The target is a CENP-V/GFA domain-containing protein from bacteria.

Target sequence: MAEEMLNTLTLQGSCHCGAVTLTLPSMPETATKCNCSLCRRLGVLCAYYPFGTVRIEGHPEHTVDYVWGDKSLRTVRCKICGCATHWEPIDGELGSRHGVNLNNFDPRLQELVKVRHFDGADTWTFID

Starting nanobody, numbered sequentially rather than by an antibody scheme: ELQLVESGGGLVQAGGSLTVSCAASGRTEDIILMGWSRQAPGKERELVAGISLFGMTMYADSVKGRFTISRDNAKNTLYLQMNSLKPEDTAMYYCAATTGGPGDSPGGDWFDYWGQGTQVTVSG

Modelled complex:
């Protein structure tokens, strides 16, 4: 059952309007749910891959970004439908990761990943 | 099991050029990222260049404009063309790859598999 679902799942996702598409290089094993003030408001579920390994089309043409806090990352969303699509580093792409919002992918994909909860609001540690 | 074997290292004079190669074998279809790191005597290993399965290339600032990473998918071979070499480029050069277990956070090492290294020595 689970293996057959993996064989039928697509590693391609998109924002709601389709202007931004994302293609994962591999099946995510885990995903992070952070409770910090921005992530809580966005309602996102994040998977992190080495920078440049997720193919993201429609960016920057159809996206806007938001930079806050220590200004190390930009949070990116579709400028048409508003969906949060991914995070990317502002500087230092070599050796860094970018994150994708898994909510833009088939819901069956999320049922197969192990969700870990990160306390970004207070302790900066995983709770579970 | 994924295996990586480097070749092409050697002695070269400052200002010269050299290409190092890395042959990948085994589970090569699972590779999502390949790259080169280097380690000079008494220094920590540093990332030099990377290339994703979609062809995006990335370089350390110290080598931008001088080094070119490329990949021949038919031969499962990674290359690093090094031009305008300097004595500071002297190091053991390691081929590396990952099959892309996702991370829980923005941190973490890029590579899970490493070759044995090939020595590049730049004199003069």
């Amino acid at each position: 059952m689970a293996e057959e679902m993996l064989n039928t799942l697509t590693l391609q996702g998109s924002c709601h309007c389709g202007a931004v598409t994302l293609t994962l290089p591999s099946m995510p094993e885990t995903a992070t749910k952070c409770n910090c003030s921005l992530c809580r408001r966005l309602g996102v579920l994040c998977a992190y891959y080495p920078f440049g390994t997720v193919r993201i089309e429609g960016h920057p043409e159809h996206t806007v970004d938001y930079v806050w806090g220590d200004k190390s990352l930009r949070t990116v969303r579709c400028k048409i439908c508003g969906c949060a699509t991914h995070w990317e580093p502002i500087d230092g792409e070599l050796g860094s990761r970018h994150g994708v919002n898994l909510n833009n992918f088939d819901p069956r994909l999320q049922e197969l990943v192990k969700v870990r909860h990160f306390d970004g609001a207070d302790t900066w540690t995983f709770i579970d | 099991e994924l295996q990586l074997v480097e070749s092409g290292g050697g002695l070269v004079q400052a200002g010269g050029s050299l290409t190092v190669s890395c042959a990948a074998s085994g589970r090569t279809e699972d590779i999502i990222l390949m790259g080169w790191s280097r380690q000079a005597p008494g220094k920590e290993r540093e990332l030099v260049a990377g290339i994703s399965l979609f062809g995006m290339t990335m370089y350390a600032d110290s080598v931008k404009g001088r080094f070119t990473i490329s990949r021949d998918n038919a031969k499962n071979t990674l290359y690093l063309q090094m031009n305008s070499l300097k004595p500071e480029d002297t190091a053991m050069y390691y081929c590396a790859a990952t099959t892309g277990g996702p991370g829980d956070s923005p941190g973490g090492d890029w590579f899970d598999y490493w070759g044995q290294g090939t020595q590049v020595t730049v004199s003069g």

Every structure and outcome here is a computed prediction, not a laboratory measurement.

## Mutant 1: F54M/M56Q/D104N/G107R

Problem: In the binder's CDR2, Phe54 and Met56 cover the target from Phe51 to Arg55. In CDR3, Asp104 forms a salt bridge with target Arg116, and Gly107's backbone hydrogen-bonds to target Arg97. Is F54M/M56Q/D104N/G107R a gain or a loss?

Solution: A large predicted loss, so the starting design remains the parent. The mutant cannot be placed reliably on the target, and no single substitution can be blamed.

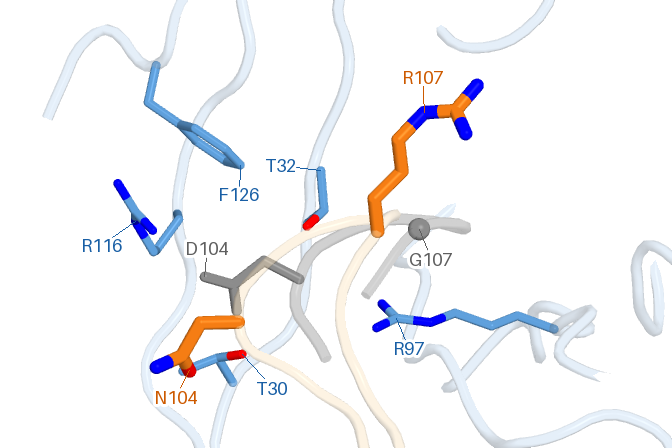
D104N and G107R near target Thr30, Arg97 and Arg116, with old side chains gray, new ones orange and target residues blue. The close-ups each come from a single predicted structure, whose polar contacts are dashed; only those that persist from model to model count as bonds in the text.

## Mutant 2: P102I/G103F

Problem: In CDR3, Pro102 rests against target Pro28 and Tyr49, while Gly103 pairs backbone to backbone with target Tyr48. How would P102I/G103F change engagement?

Solution: It strengthens predicted engagement and becomes the parent. Ile102 meets target Glu29 and Thr30. Phe103 lies against target Tyr48, Tyr49 and Pro50, its backbone bonding to Arg97. That ring-rich patch plausibly suits an aromatic side chain, though the two substitutions share the credit.

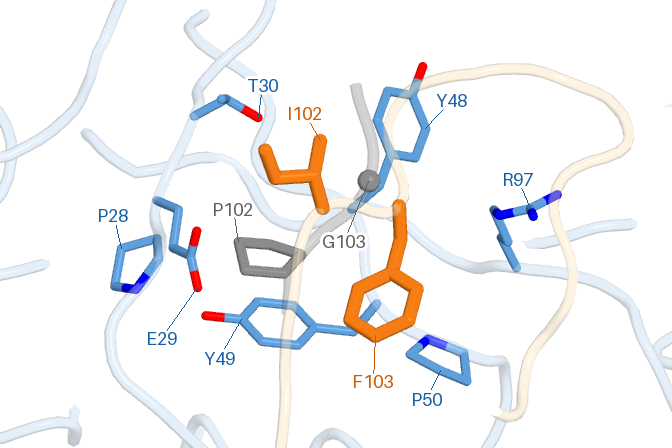
P102I and G103F with target Glu29, Thr30, Tyr48, Tyr49 and Pro50.

## Mutant 3: G101A

Problem: Gly101 in CDR3 only grazes target Glu29. Does G101A affect binding?

Solution: It seems to: predicted binding weakens sharply, and the parent stays. Ala101 finds no stable contact, Ile102 shifts from target Glu29 and Thr30 to Tyr49, and Phe103 loses target Tyr48. In this version of the loop, one added methyl group apparently displaces the neighbours.

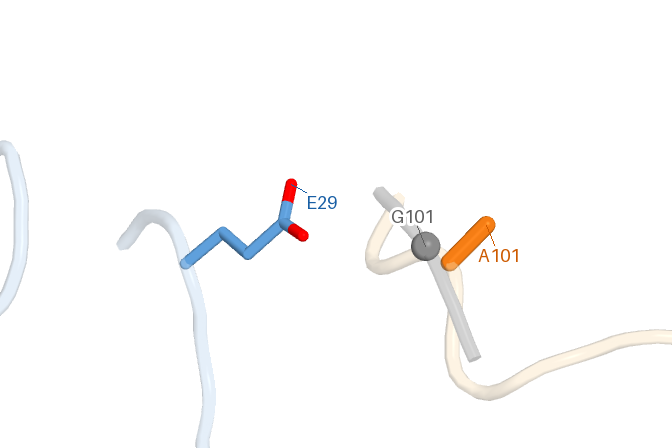
G101A beside target Glu29.

## Mutant 4: I32F/I102H

Problem: Ile32 in CDR1 touches target Pro25, and Ile102 in CDR3 touches target Glu29 and Thr30. True or false: I32F/I102H makes a weaker binder?

Solution: True, it is predicted to be much weaker and is dropped. His102 hydrogen-bonds to target Thr30, and Phe32 spreads across target Pro25, Ser26, Pro50 and Thr53. However, binder Leu53 and Phe54 both lose Pro25, so the bulky ring may crowd out CDR2.

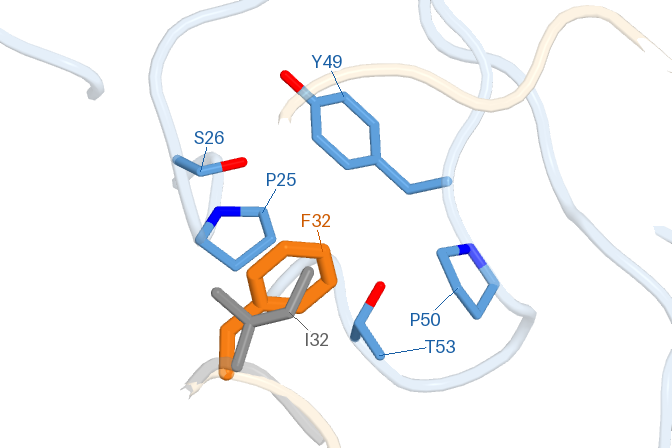
I32F with target Pro25, Ser26, Pro50 and Thr53.

## Mutant 5: L33I/L53V/F54Y/F103W

Problem: Binder Leu33 contacts target Pro50 and Thr53, and Leu53 contacts target Pro25. Phe54 spans target Thr23 to Pro25, Thr53 and Arg55, while Phe103 covers target Tyr48 to Pro50. Does binding drop with L33I/L53V/F54Y/F103W?

Solution: Yes, predicted binding drops, and the parent is kept. Ile33 adds target Leu94, but Val53 has no steady partner, Tyr54 keeps only target Thr53 and Arg55, and Trp103 loses target Tyr48 and Arg97. Together, these conservative changes seem to spoil the fit.

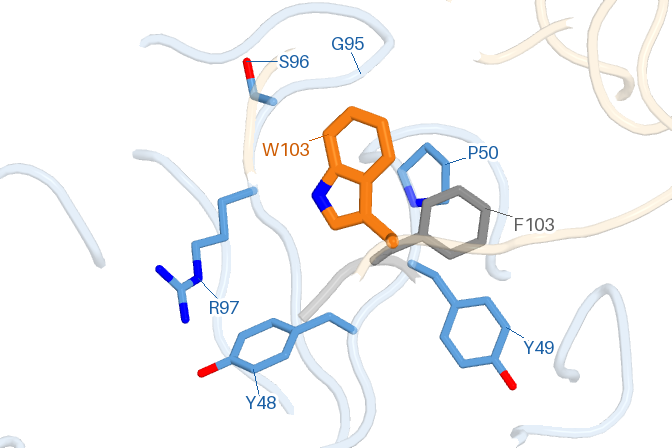
F103W with target Tyr48, Tyr49, Pro50 and Arg97.

## Mutant 6: G50H/D104F/G108W/W110S

Problem: Binder Gly50 and Gly108 hardly reach the target. Asp104 bonds with target Thr30 and Arg116, and Trp110 nestles against target Pro50 and Leu94 to Ser96, hydrogen-bonding to the backbone there. Is G50H/D104F/G108W/W110S a gain or a loss?

Solution: A heavy predicted loss, which is not carried forward. His50 reaches target Leu94 and Phe104 moves onto target Tyr48, Pro50 and Arg97, but Trp108 finds no lasting contact and Ser110 merely brushes target Gly95. The new rings probably cannot replace the lost tryptophan packing and polar bonds.

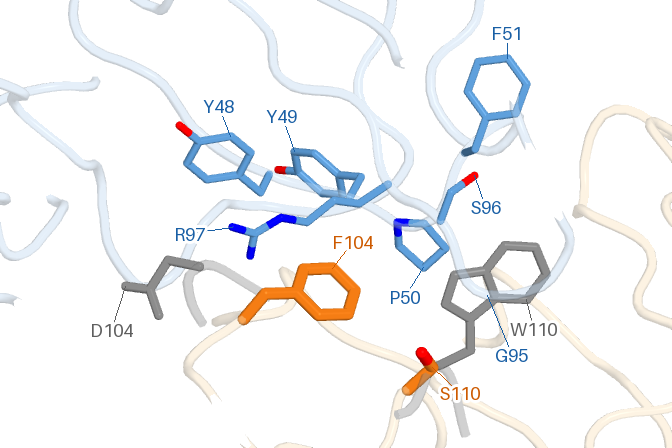
D104F and W110S with target Tyr48, Pro50, Gly95, Ser96 and Arg97.

## Mutant 7: F103G/D104S

Problem: Binder Phe103 covers target Tyr48 to Pro50, and Asp104 contacts target Thr30, Arg116 and Phe126. How would F103G/D104S change engagement?

Solution: It greatly weakens modelled engagement, so the parent stands. The backbones of Ile102 and Gly103 bond to target Tyr48, and Ser104 keeps target Thr30 and Phe126. The ring packing and salt bridge are both gone, however, and backbone bonds apparently do not cover the combined cost.

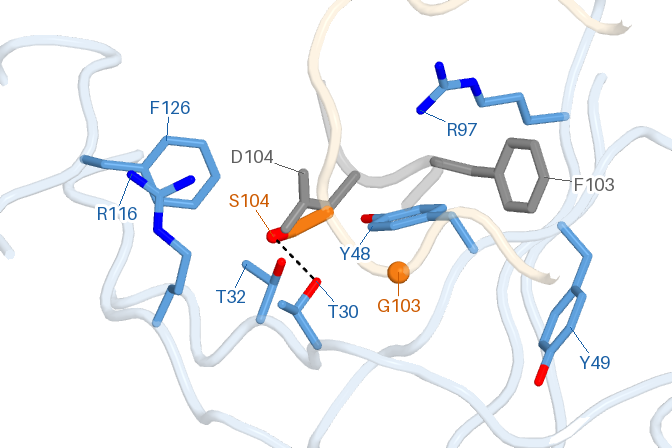
F103G and D104S with target Thr30, Tyr48, Arg116 and Phe126.

## Mutant 8: F103L

Problem: Besides covering the target's Tyr48 patch, binder Phe103 makes a backbone hydrogen bond to target Arg97. Does F103L affect binding?

Solution: Yes, computed binding weakens severely, and Phe103 stays. Leu103 only skims target Arg97, and Asp104 loses its bond to target Thr30. Hydrophobicity alone seems insufficient: a branched side chain probably cannot lie against this patch as a flat ring does.

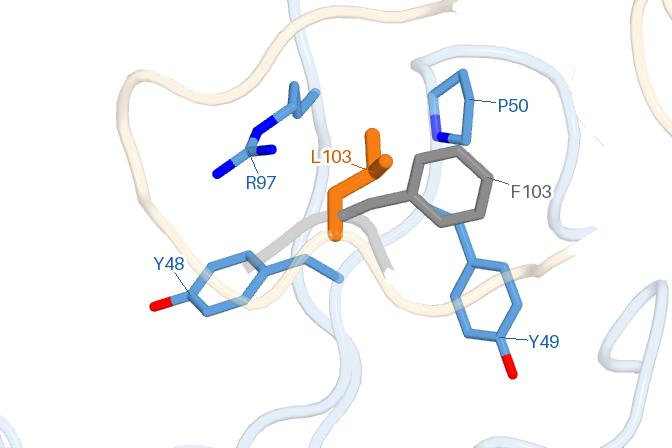
F103L with target Tyr48, Tyr49, Pro50 and Arg97.

## Mutant 9: L53N/M56K/I102P/F103G

Problem: Binder Leu53 touches target Pro25, and Met56 touches target Phe51 and Gly52. Ile102 and Phe103 cover the target's Glu29 and Tyr48 patches. True or false: L53N/M56K/I102P/F103G makes a weaker binder?

Solution: False; predicted binding barely shifts, and the parent is unchanged. Asn53 hardly reaches target Pro25 and Lys56 keeps only target Gly52, while Pro102 and Gly103 recover their starting contacts. CDR3 seems to have a second workable arrangement, and added packing by binder Phe54 and Met58 may offset the losses.

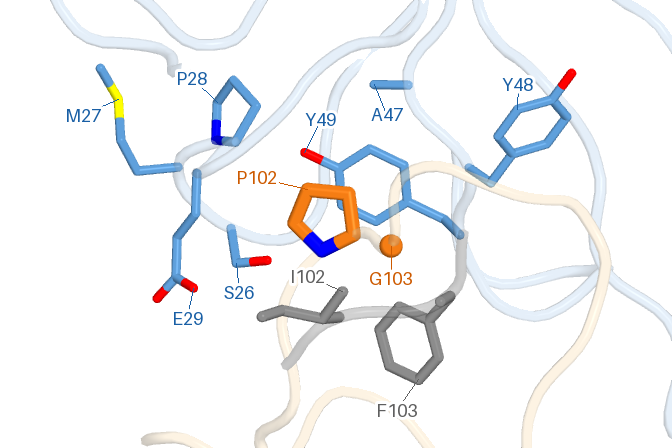
I102P and F103G near target Pro28, Tyr48 and Tyr49, with the parent overlaid on the new pose.

## Mutant 10: L53V/G101A/S105E/P106R

Problem: Binder Leu53 rests on target Pro25. In CDR3, Gly101 grazes target Glu29, and Ser105 and Pro106 graze target Arg97. Does binding drop with L53V/G101A/S105E/P106R?

Solution: No, predicted binding climbs, and this becomes the parent. Glu105 hydrogen-bonds to target Thr32, Tyr48 and, through its backbone, Arg97. Both Glu105 and Arg106 lean on target Phe118, while Val53 and Ala101 make little contact.

The longer side chains may help by reaching new surface, where a carboxylate suits the target's hydroxyl groups, although no substitution is isolated. G101A was harmful alone, so its effect is either outweighed or dependent on its neighbours.

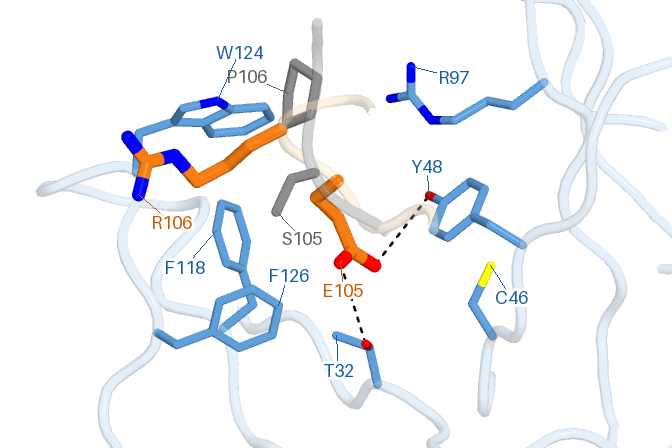
S105E and P106R near target Thr32, Tyr48, Arg97 and Phe118, with the parent overlaid on the new pose.

## Mutant 11: I102G

Problem: Binder Ile102 now only brushes target Glu29. Is I102G a gain or a loss?

Solution: A predicted gain, and it is carried forward. Gly102 makes a backbone hydrogen bond to target Glu29. Asp104 bonds to target Thr30 while releasing Arg97 and Phe126, and Glu105 loses its bond to target Thr32. Removing a largely idle side chain probably lets the backbone settle against the target.

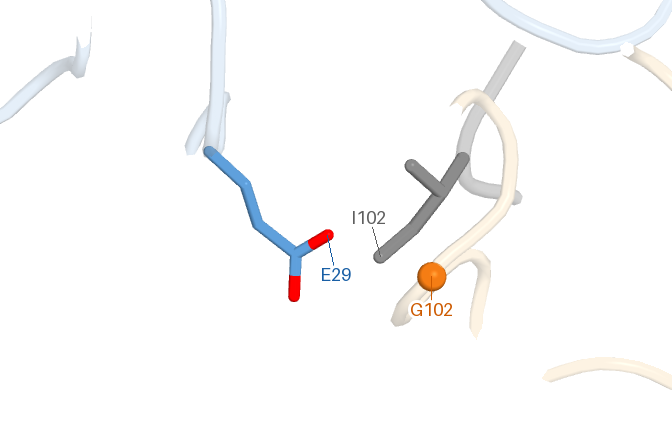
I102G beside target Glu29, with the parent overlaid on the new pose.

## Mutant 12: F54L/Y59I

Problem: In CDR2, Phe54 spans target Thr23, Pro25, Thr53 and Arg55, while Tyr59 scarcely meets target Leu94. How would F54L/Y59I change engagement?

Solution: It weakens predicted engagement, and the parent stays. Leu54 keeps target Thr23 and Arg55, adding a backbone bond to the latter, but gives up Pro25 and Thr53. Binder Ser52 also loses its bond to target Gly52. Leucine may be too small to bridge this surface, though Y59I could contribute.

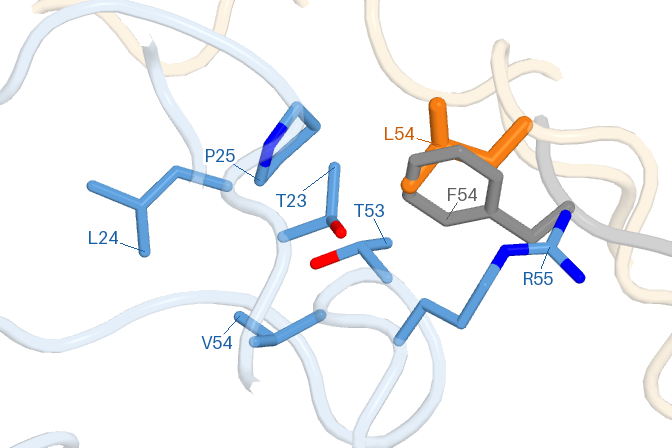
F54L with target Thr23, Pro25, Thr53 and Arg55.

## Mutant 13: S52E/A101S

Problem: Binder Ser52 hydrogen-bonds to the backbone of target Gly52 and touches target Thr53. Ala101 in CDR3 skims target Glu29. Does S52E/A101S affect binding?

Solution: It seems to: predicted binding weakens drastically, and the mutant is dropped. No reliable complex emerges, so contacts cannot explain the result. Glutamate may be too long for serine's place, and its side chain cannot donate a hydrogen bond, but A101S may matter too.

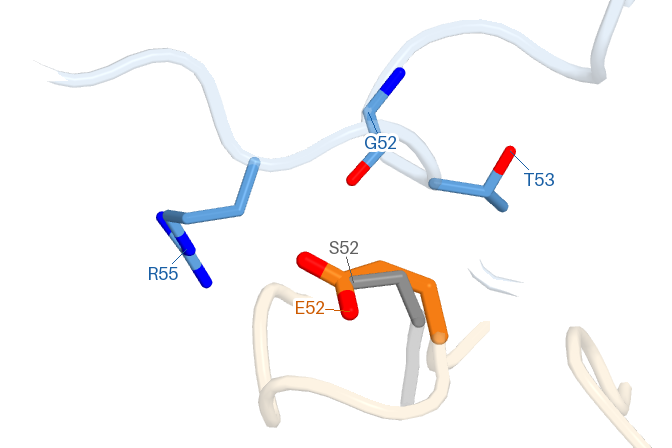
S52E with target Gly52, Thr53 and Arg55.

## Mutant 14: I32T

Problem: Ile32 in CDR1 sits against target Pro25 and Thr53. True or false: I32T makes a weaker binder?

Solution: True, it is computed to be far weaker, so Ile32 stays. Thr32 holds only target Pro25, and CDR3 loses its bonds to target Glu29 and Thr30 while picking up other contacts. The smaller, more polar side chain probably underfills a hydrophobic spot.

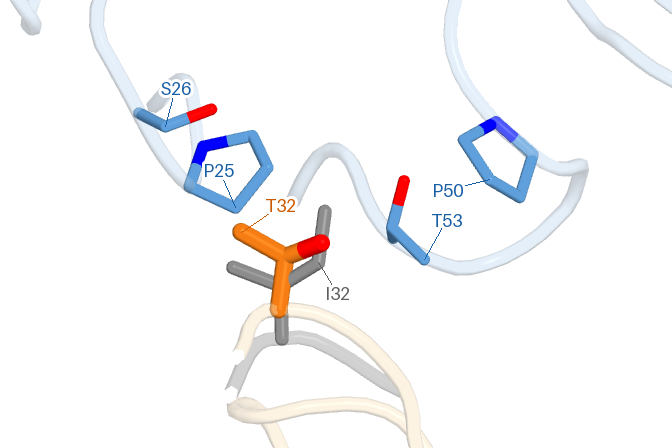
I32T with target Pro25, Ser26, Pro50 and Thr53.

## Mutant 15: I32L/D104M

Problem: Binder Ile32 bridges target Pro25 and Thr53, and Asp104 hydrogen-bonds to target Thr30. Does binding drop with I32L/D104M?

Solution: Yes, predicted binding drops steeply, and the parent is kept. Leu32 retains only target Pro25, which binder Phe54 loses, and Met104 trades the hydrogen bond for contact with target Tyr48. The altered branching, the lost polar bond or both could be responsible.

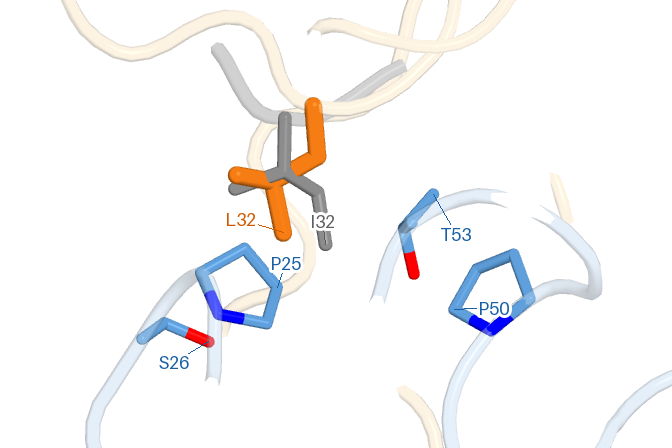
I32L with target Pro25, Ser26, Pro50 and Thr53.

## What this target wants

The best design is mutant 11, which carries L53V/G101A/P102G/G103F/S105E/P106R and is predicted to bind far better than the starting nanobody.

Final sequence: ELQLVESGGGLVQAGGSLTVSCAASGRTEDIILMGWSRQAPGKERELVAGISVFGMTMYADSVKGRFTISRDNAKNTLYLQMNSLKPEDTAMYYCAATTGAGFDERGGDWFDYWGQGTQVTVSG

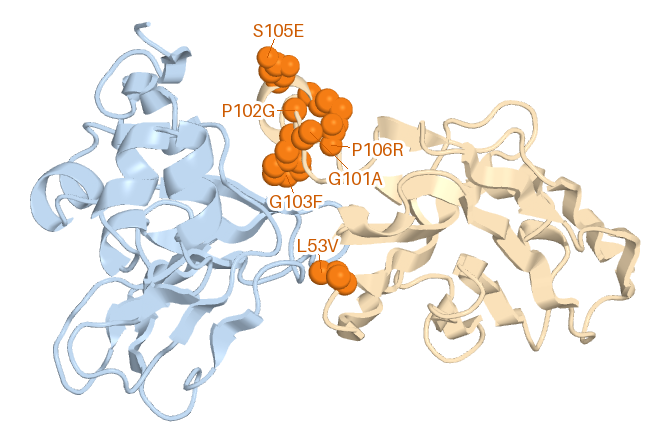
The final complex, with the target pale blue, the binder pale orange and side chains that differ from the start as orange spheres.

The predictions favor closely fitted hydrophobic side chains around target Pro25 and Tyr48 to Thr53. Single substitutions support binder Ile32 and Phe103 most directly, although glycine at 103 is workable in some combinations. Combined substitutions suggest keeping the rings of Phe54, across target Thr23, Pro25 and Arg55, and Trp110, against target Pro50 and Leu94. Binder Leu33, Leu47, Met56 and Met58 complete the packing.

Around this core, the predictions favor small hydrogen-bonding residues: Ser52 for target Gly52, Gly102 for target Glu29 and Asp104 for target Thr30. Binder Glu105 and Arg106 arrive with an improvement, but are not among the final design's main contacts.

The changes to avoid are threonine at binder position 32, leucine at 103 and, less certainly, any other replacement of Ile32, Ser52, Phe54, Asp104 or Trp110. Every mutant that alters one of those five is predicted to bind worse, even when the new side chain finds contacts of its own.